# Fitting an antibody Fv to a charged helix and turn on a LuxR family regulator

A protein surface that mixes charged side chains, hydrophobic patches and exposed backbone poses an awkward problem: a binder has to cover the nonpolar parts while compensating the polar groups it takes away from water. The target here, a LuxR family transcriptional regulator from a Nitrospirota bacterium, presented such a surface across its helices and a short turn. All structures and binding outcomes below were predicted computationally, and none was measured.

The target sequence, possibly a single domain of the protein: MTARRPGKVKHTAHAADMKHARRVTPRLTPRERQVLSLVAHGYTSRQIGEKLGISPRTAETHRVNIGRRLGIRNVAQMVRYAIENKL

The starting antibody Fv: VH: QVQLQQSGPRLVRPSQTLSLTCAISGDSVNSDYAHWSWIRQSPSRGLEWLGRTFIVELWFNDYAVSVKSRITVNPDTSRNQFTLQLNSVTPEDTALYYCARSVSRPGGYNIGLDYWGQGTLVTVSS VL: QSALTQPASVSGSPGQSITISCTGTSSDIGYSDFVSWYQQHPDKAPKVLLYEVSKRPSGVSSRFSGSKSGNTASLTISGLQAEDQADYHCSSYDSTDLLVFGGGTKLTVL

Predicted starting complex, target first:
């Protein structure tokens, strides 16, 4: 599962240009990447559930799992991670 | 009134790419409450959800495990439509293909697949 | 093979009530509150009858009702009518938040 930003223009010679460079976030599931992106946009677990068509409980479970997989303990770290990985 | 109108070729040769288009009227492909899906139906497998595209802040895709290596669903906001591409088809991909909308709104209002296209029978054959 | 199991066929007489089952696992029906049912007449696209287990869209008769217990969802049609003869499909989200369908049930009204 992949996410694309509306109207986003790719601007750098990063992993996509190198083809085999490891720019992917290998430990996150596709759903977890979507959830992390929405956390970075300031959405609550309830709002994430509404937008993705899942329960708020499920959205919160994804947030907990993201934190565990990445060793991230707070929203600010999640936002920084999302920006650095272009999510 | 929302209407979904499908188009695309009805015969595709094995190993080629199946491509279908779903044109939307009465709604916008970039509505922030709608998800846009492709589903297929065959006598042997019944209804099979293939994938969807939708926008929140970014365009997202969800794909069924069985096809995720071969499928792409893309929106086209300028033409108010979305497309299905299924690569490397085999005769097992022969089916009646539908596009459909689902809605997810604040307050847990999620009405399932409420509008469907008319269906396109695609035959994959040599 | 379908992720959710439905009987292949069910029959009933006008005026009777019938129930169609949709059985999955704790990873789909037992997990999700977003169970839906669709009615499909021959050569037509499916039409949503129920969503979120038991809710009816505007315009759907109260003769159609739904429930869920454990890993099984049920569609009940009361006061069976000739126009109810159709295929019926259930759907649910699974624990990876992907949509899955049942194999479908052909209802014959005798």
């Amino acid at each position: 599962m992949t996410a694309r930003r509306p109207g986003k223009v790719k601007h750098t010679a990063h992993a996509a240009d190198m083809k085999h460079a490891r720019r992917v976030t290998p430990r996150l599931t596709p759903r977890e990447r979507q959830v992390l992106s929405l956390v970075a946009h300031g959405y609550t677990s309830r709002q994430i559930g509404e937008k993705l068509g899942i329960s708020p409980r499920t959205a919160e479970t994804h947030r907990v799992n993201i934190g565990r997989r990445l060793g991230i303990r707070n929203v600010a770290q999640m936002v920084r991670y999302a920006i650095e990985n272009k999510l | 009134q929302v209407q979904l109108q499908q188009s695309g070729p009805r015969l595709v040769r094995p190993s080629q790419t199946l491509s279908l288009t779903c044109a939307i009227s009465g709604d916008s492909v970039n509505s922030d409450y709608a998800h846009w899906s492709w589903i297929r139906q065959s006598p042997s497998r019944g209804l099979e959800w293939l994938g969807r595209t939708f926008i929140v802040e970014l365009w997202f895709n969800d794909y069924a495990v069985s096809v995720k290596s071969r499928i792409t669903v893309n929106p086209d906001t300028s033409r108010n439509q979305f497309t299905l591409q299924l690569n490397s088809v085999t005769p097992e991909d022969t089916a009646l293909y539908y596009c459909a909308r689902s809605v997810s709104r604040p307050g847990g209002y999620n009405i399932g697949l409420d509008y469907w296209g008319q269906g396109t029978l695609v035959t994959v054959s040599s | 093979q379908s992720a959710l199991t439905q009987p292949a066929s069910v029959s009933g007489s006008p005026g009777q009530s019938i129930t169609i089952s949709c059985t999955g696992t704790s990873s789909d029906i037992g997990y999700s509150d977003f169970v839906s049912w669709y009615q499909q007449h021959p050569d037509k696209a499916p039409k949503v009858l129920l969503y979120e287990v038991s809710k009816r869209p505007s315009g759907v008769s109260s003769r159609f009702s739904g429930s869920k217990s454990g890993n099984t969802a049920s569609l009940t049609i009361s006061g069976l009518q000739a126009e109810d003869q159709a295929d019926y499909h259930c759907s649910s989200y699974d624990s990876t938040d992907l949509l899955v369908f049942g194999g479908g049930t052909k209802l014959t009204v005798l």

Binder residues are labelled heavy or light, and numbering runs sequentially along each chain instead of following an antibody scheme.

## Round 1

Heavy Leu58 was changed to Gly, heavy Trp59 to Ile and heavy Ser102 to Thr. The leucine had grazed target Ser37, while the others had no consistent partner.

The variant ranked about level with the starting design, which remained the incumbent. None of the new residues engaged the target, suggesting that these positions contributed little.

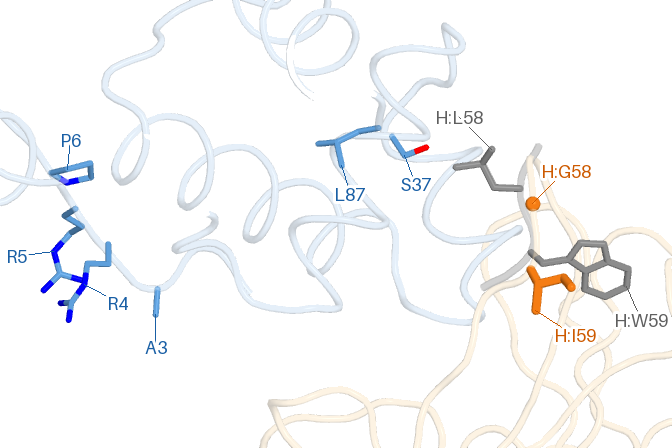
Heavy Leu58 to Gly and Trp59 to Ile near target Arg4, Arg5 and Ser37, with old side chains in gray, new ones in orange and target residues in blue. Dashes in these pictures mark polar contacts in a single prediction; some don't hold up in repeat predictions, and the text doesn't count them.

## Round 2

Heavy Ser31 to Lys was paired with heavy Trp59 to Ile. Neither original residue had held a steady contact.

Predicted binding was essentially unchanged, and the incumbent stayed. The replacements also found no partner, and a new hydrogen bond from the light Asp97 backbone to target Arg31 brought no evident advantage.

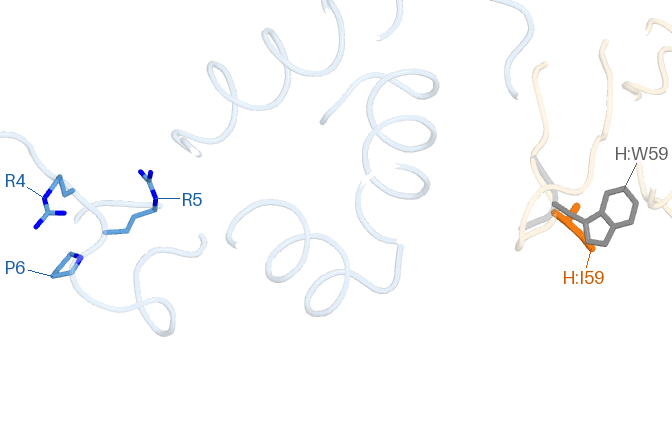
Heavy Trp59 to Ile, with target Arg4, Arg5 and Pro6.

## Round 3

Heavy Arg52 became Tyr and light Phe34 became Ile. The arginine had sat near the similarly charged target Arg31, and the phenylalanine had rested against target Ile54.

The pair was expected to hurt and was dropped. The complex could not be modelled reliably, so no contacts explained the result. Any relief of charge repulsion was apparently outweighed, but either mutation could have been responsible.

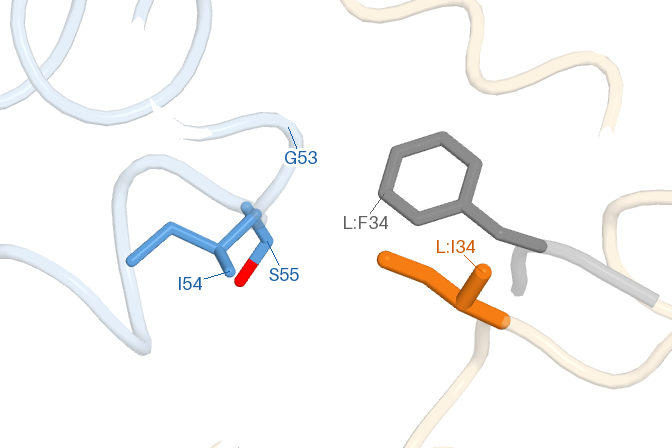
Light Phe34 to Ile, with target Gly53, Ile54 and Ser55.

## Round 4

Light Tyr93, which had no lasting contact with the target, was mutated to Gln.

This design ranked better and became the incumbent. The glutamine formed a hydrogen bond to the backbone of target Gly53, while heavy Asp62 lost its hydrogen bond to target Gln34. Glycine leaves its backbone accessible, and a flexible amide probably reached that part of the turn where the rigid ring could not.

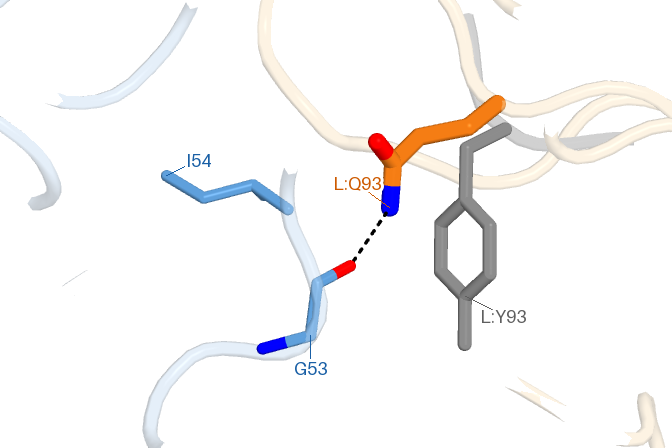
Light Tyr93 to Gln, with target Gly53 and Ile54.

## Round 5

The mutations were heavy Ser104 to Asp, heavy Gly108 to Phe and light Tyr31 to Gln. The serine had hydrogen-bonded to the backbone of target Glu50, the glycine had brushed that residue, and the tyrosine had hydrogen-bonded to target Thr58.

The variant was predicted to bind worse and was set aside. The aspartate only skimmed target Glu50 through Gly53, and the other replacements made no steady contact. Heavy Gly107 also lost its backbone hydrogen bond to target Glu50, although bonds to target Gln34 and Arg31 appeared elsewhere. Placing an acid beside a glutamate may have been costly, but that effect was not isolated.

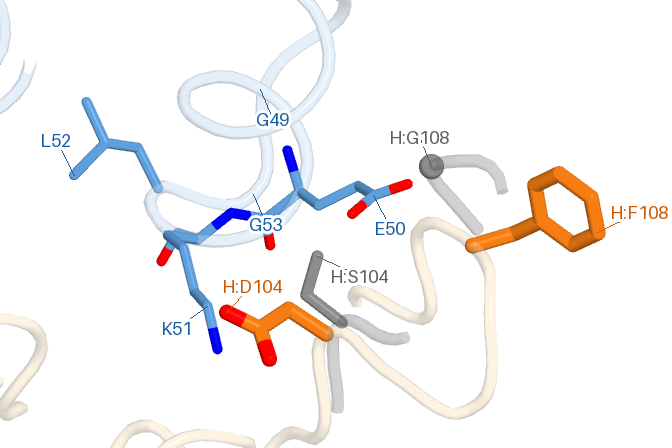
Heavy Ser104 to Asp and Gly108 to Phe, with target Gly49 through Gly53.

## Round 6

Heavy Arg105 was changed to Met and heavy Gly108 to Pro. Both had made only glancing contact with target Glu50.

The ranking hardly moved, so the incumbent was retained. The methionine stayed marginal and the new proline had no regular partner. Heavy Pro106 and Tyr109 now leaned on target Glu50, perhaps offsetting the loss of its hydrogen bond with heavy Gly107.

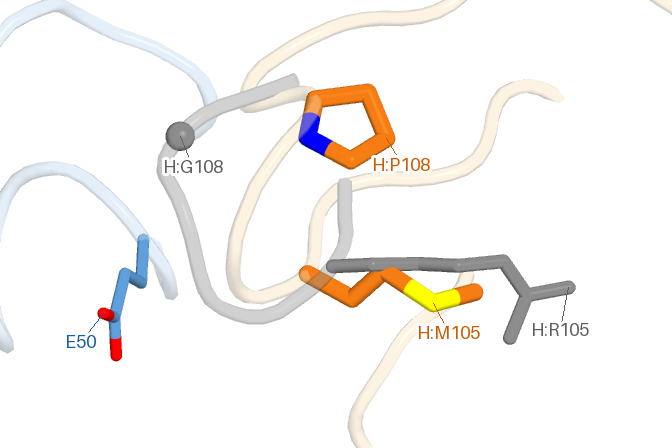
Heavy Arg105 to Met and Gly108 to Pro, with target Glu50.

## Round 7

Heavy Glu57 was mutated to Leu. It had lain against target His41 and Tyr43, hydrogen-bonding to the latter.

The result was expected to be a weaker binder and was not kept. Leucine still touched both rings and also reached target Leu38, but the hydrogen bond was gone. The added hydrophobic contact apparently did not repay the loss of the polar group.

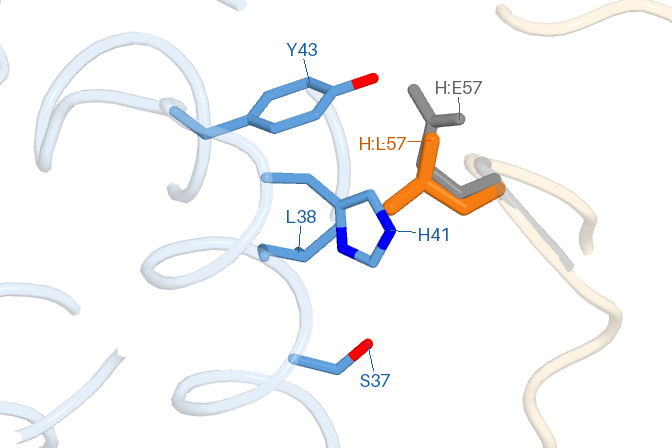
Heavy Glu57 to Leu, with target Ser37, Leu38, His41 and Tyr43.

## Round 8

Heavy Tyr33 became Lys, heavy His35 became Phe and heavy Phe60 became Ile. The tyrosine had no stable contact. The histidine had hydrogen-bonded to the backbone of target Lys51 and touched target Leu52, while heavy Phe60 had covered target Gln34, Leu38 and Leu52.

The combination was predicted to bind better, and all three mutations entered the incumbent. Heavy Phe35 lay across target Lys51, Leu52 and Gly53, heavy Ile60 touched only target Gln34, and heavy Lys33 remained unengaged.

The binder also shifted on the target. Heavy Ser104 settled against target Glu50 and light Tyr31 against target Thr58. Heavy Asp32 lost its salt bridge to target Lys51, and heavy Val56 withdrew from target Leu38 and Tyr43. A closer fit around the turn may explain the gain, though no single mutation could be credited.

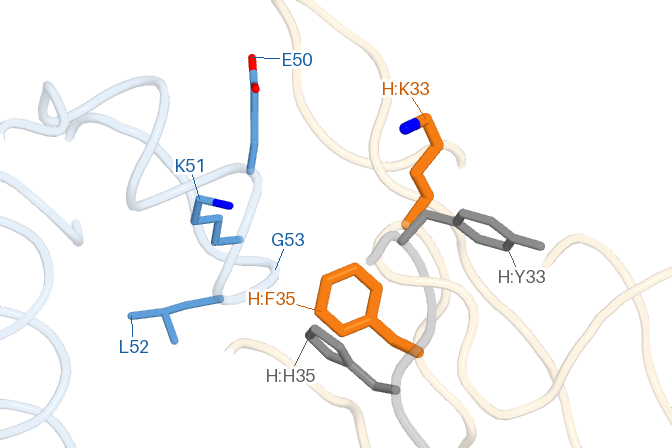
Heavy His35 to Phe and Tyr33 to Lys, with target Glu50 through Gly53.

## Round 9

Heavy Phe35, which had rested on target Lys51, Leu52 and Gly53, was changed to Tyr.

This variant ranked far worse, and the phenylalanine stayed. The tyrosine hydrogen-bonded to the backbone of target Glu50, Lys51 and Gly53 while still touching Leu52 and Gly53. Target Glu50 gained a bond from the heavy Gly108 backbone but lost its packing with heavy Ser104.

These contacts did not readily explain so large a drop. The hydroxyl may have been expensive to strip of water, or may have crowded a snug site. Extra modelled hydrogen bonds were no guarantee of a better design.

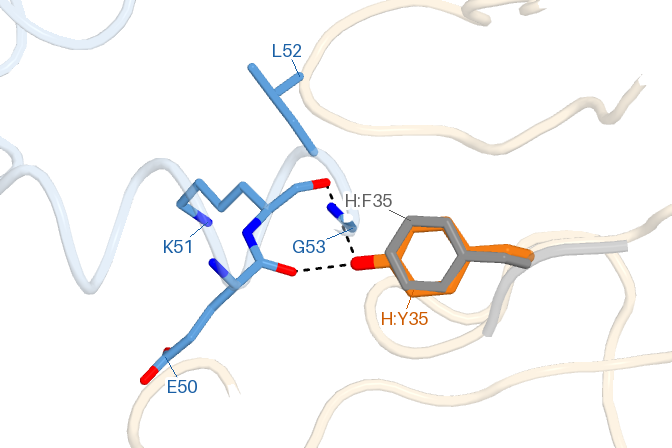
Heavy Phe35 to Tyr, with target Glu50 through Gly53.

## Round 10

Heavy Phe35 to Gln was combined with heavy Leu58 to Gly and light Gln93 to Tyr. The phenylalanine had spanned target Lys51 through Gly53, and the leucine had no steady partner. Light Gln93 had bonded to the target Gly53 backbone and touched target Ile54.

Together they were expected to hurt, leaving the incumbent in place. None of the replacements held a contact, and heavy Arg52 lost a hydrogen bond to the target Leu52 backbone. Heavy Val56 regained target Leu38 and heavy Gly108 bonded backbone to backbone with target Ser55, but these gains probably could not replace the lost contacts around the turn.

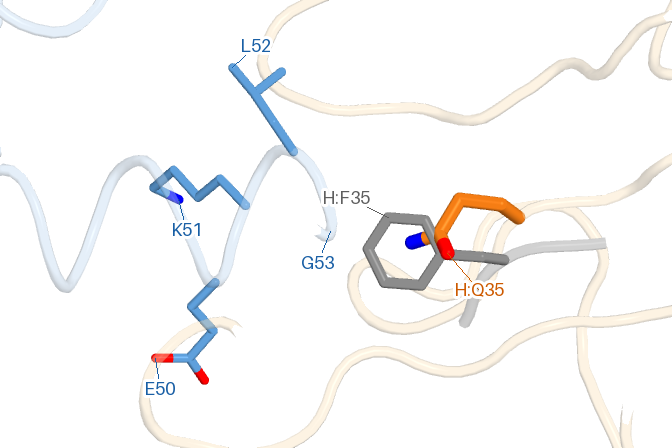
Heavy Phe35 to Gln, with target Glu50 through Gly53.

## Round 11

Heavy Val56 became Asp, heavy Glu57 became Gln and light Gln93 became Val. Beforehand, heavy Val56 had touched target Lys51, heavy Glu57 had just reached target His41, and light Gln93 had engaged target Gly53 and Ile54.

Predicted binding was far worse, and the set was discarded. No dependable binding arrangement emerged. Valine cannot form glutamine's side-chain hydrogen bond, and aspartate put a charge at a packing position, but both explanations remained conjecture.

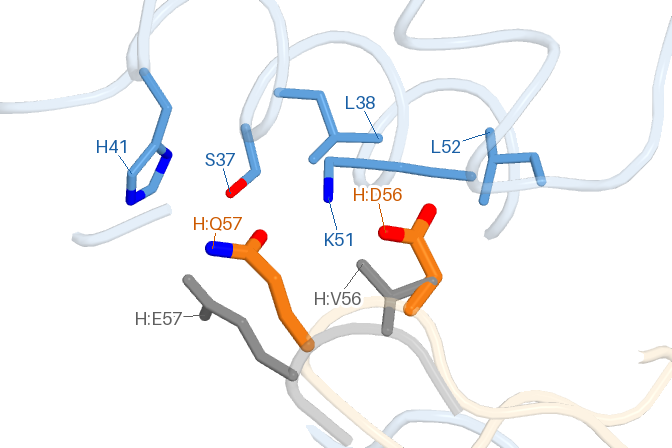
Heavy Glu57 to Gln and Val56 to Asp, overlaid on the earlier design's pose, with target Leu38, His41 and Lys51.

## Round 12

This round changed heavy Ser104 to Arg, heavy Gly108 to His and light Gln93 to Met. The serine had packed against target Glu50 and bonded to its backbone, and the glycine had grazed it. The glutamine had held the target Gly53 backbone and touched target Ile54.

The design ranked worse and was not adopted. The arginine lay along target Glu50 and Lys51 and bonded to their backbones, while the histidine and methionine made only faint contact. Heavy Tyr109 and light Tyr31 gained packing, but heavy Phe35 lost target Lys51. Giving up the glutamine's hydrogen bond was a plausible cause, consistent with round 4, although the bulkier heavy-chain residues may also have mattered.

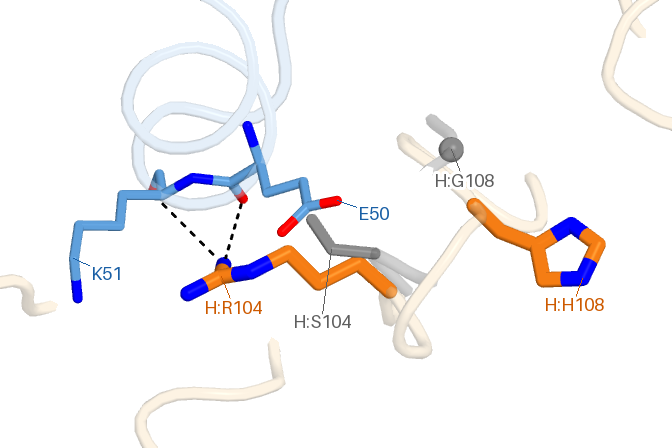
Heavy Ser104 to Arg and Gly108 to His, with target Glu50 and Lys51.

## Round 13

Heavy Leu58 was mutated to Gln and light Ser32 to Asn. The leucine had no consistent contact, and the serine had only brushed target Ser55.

The variant was expected to be a stronger binder and became the incumbent. The longer asparagine packed against target Ser55, plausibly extending coverage of the turn. Heavy Gln58 found no partner, though an indirect contribution could not be excluded.

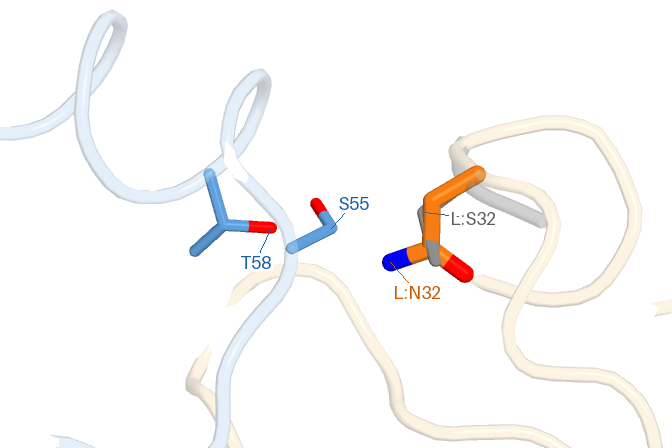
Light Ser32 to Asn, with target Ser55 and Thr58.

## Round 14

Light Asp97 was changed to Trp. It had formed a salt bridge with target Arg31, hydrogen-bonded to target His62 and packed against target Arg31 and Ile54.

The mutation was expected to hurt greatly, so the aspartate was retained. The variant could not be placed on the target with confidence. A large neutral ring probably both removed the charge pairing and overfilled the space.

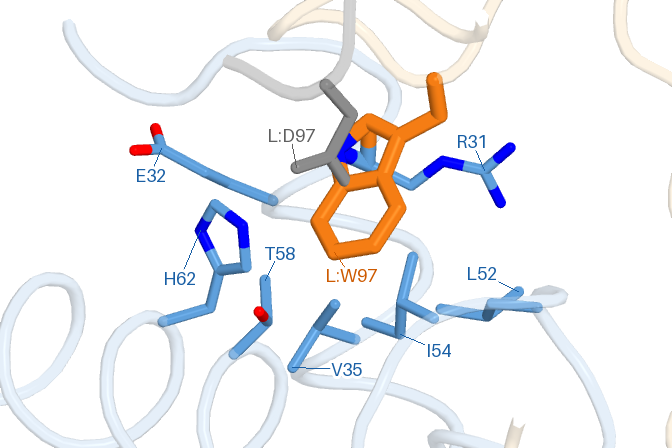
Light Asp97 to Trp, with target residues including Arg31, Ile54 and His62.

## Round 15

Heavy Arg105, in marginal contact with target Glu50, became Gly.

The two designs ranked about equally, and the incumbent stood. Glycine made the same slight contact, suggesting that the arginine side chain had added little despite the opposite charge nearby.

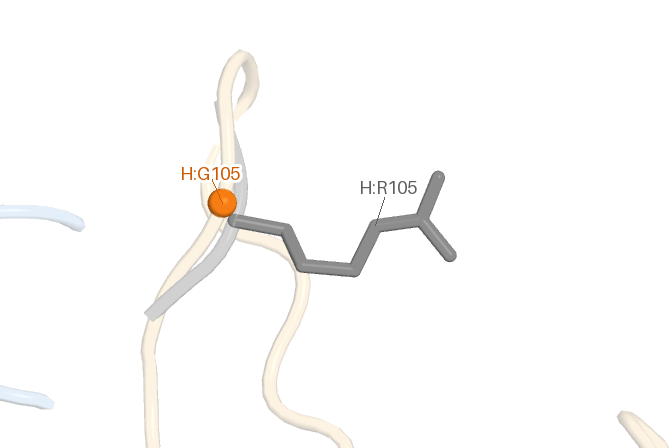
Heavy Arg105 to Gly, with no target residue near enough to be drawn.

## Round 16

Heavy Phe54, which had leaned on target Leu52, was mutated to Trp.

The variant was predicted to bind worse and was dropped. Tryptophan kept that contact and added a hydrogen bond to the target Lys51 backbone. However, heavy Arg52 lost its bonds to the backbone of target Leu52 and Gly53, and heavy Ser104 stopped packing against target Glu50. The larger ring seemed to gain its bond at its neighbours' expense.

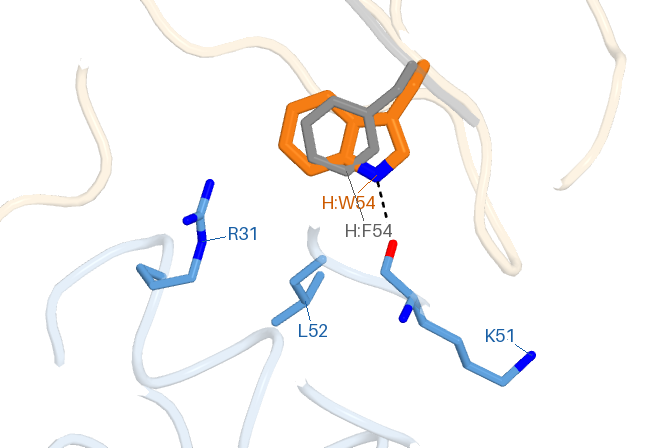
Heavy Phe54 to Trp, with target Arg31, Lys51 and Leu52.

## Round 17

Heavy Ile60 to Phe was paired with heavy Ile111 to Tyr. The first isoleucine had touched target Gln34, and the second had no steady contact.

The pair ranked far worse, and the incumbent was kept. The phenylalanine reached target Gln34 and Leu52, while the tyrosine remained unengaged. The contacts did not account for the decline. Earlier incumbents had tolerated heavy Phe60, so it may have suited the shifted pose poorly, or heavy Tyr111 may have disturbed its own loop.

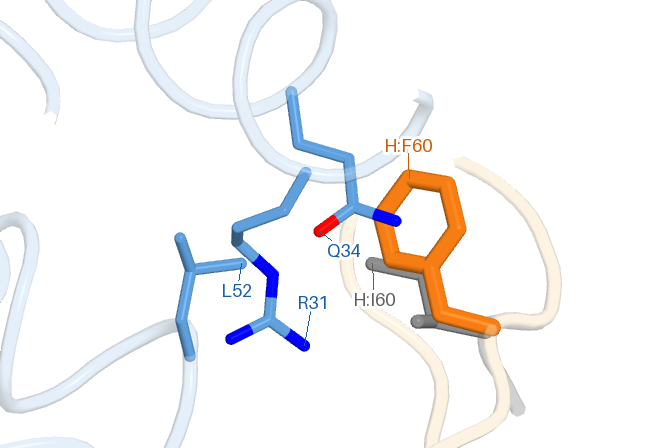
Heavy Ile60 to Phe, with target Arg31, Gln34 and Leu52.

## The final design

The best design was the incumbent from round 13. It carried heavy Tyr33 to Lys, His35 to Phe, Leu58 to Gln and Phe60 to Ile, together with light Ser32 to Asn and Tyr93 to Gln. It ranked far better than the start, and its interface was predicted with moderate confidence.

Its sequence: VH: QVQLQQSGPRLVRPSQTLSLTCAISGDSVNSDKAFWSWIRQSPSRGLEWLGRTFIVEQWINDYAVSVKSRITVNPDTSRNQFTLQLNSVTPEDTALYYCARSVSRPGGYNIGLDYWGQGTLVTVSS VL: QSALTQPASVSGSPGQSITISCTGTSSDIGYNDFVSWYQQHPDKAPKVLLYEVSKRPSGVSSRFSGSKSGNTASLTISGLQAEDQADYHCSSQDSTDLLVFGGGTKLTVL

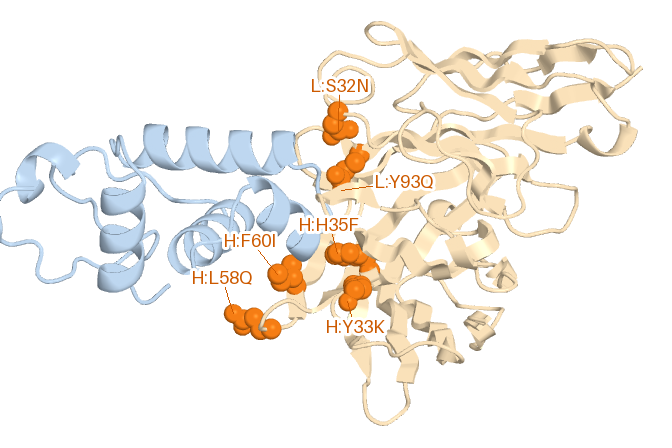
The whole final complex, with the target in pale blue, the binder in pale orange and side chains that differ from the start as orange spheres.

## What this target wants from a binder

The predictions favored close coverage of target Glu50 through Ser55, where a helix runs into a turn. Phenylalanines at heavy 35 and 54 supplied packing around target Leu52, and light Phe34 and Asn32 continued it along the turn. Exposed target backbone was met by glutamine at light 93, whose benefit was shown on its own, and by heavy Arg52, Ser104 and the Gly107 backbone, whose roles were not isolated.

Beside the turn, the predictions favored a small acid at light 97 facing target Arg31 and His62, with heavy Asp62 also pairing with that arginine. Heavy Ile60 on target Gln34, heavy Val56 on target Lys51 and light Tyr31 along target Arg57, Thr58 and Thr61 completed the interface. Heavy 59, 102 and 105 appeared tolerant of the substitutions tried.

The modelled outcomes argued against tyrosine at heavy 35, tryptophan at heavy 54 or light 97 and, in the earlier pose, leucine at heavy 57. Every combination that removed light Gln93 also ranked worse. Overall, the predictions favored side chains that fitted the turn without displacing their neighbours, even over larger ones that made additional contacts.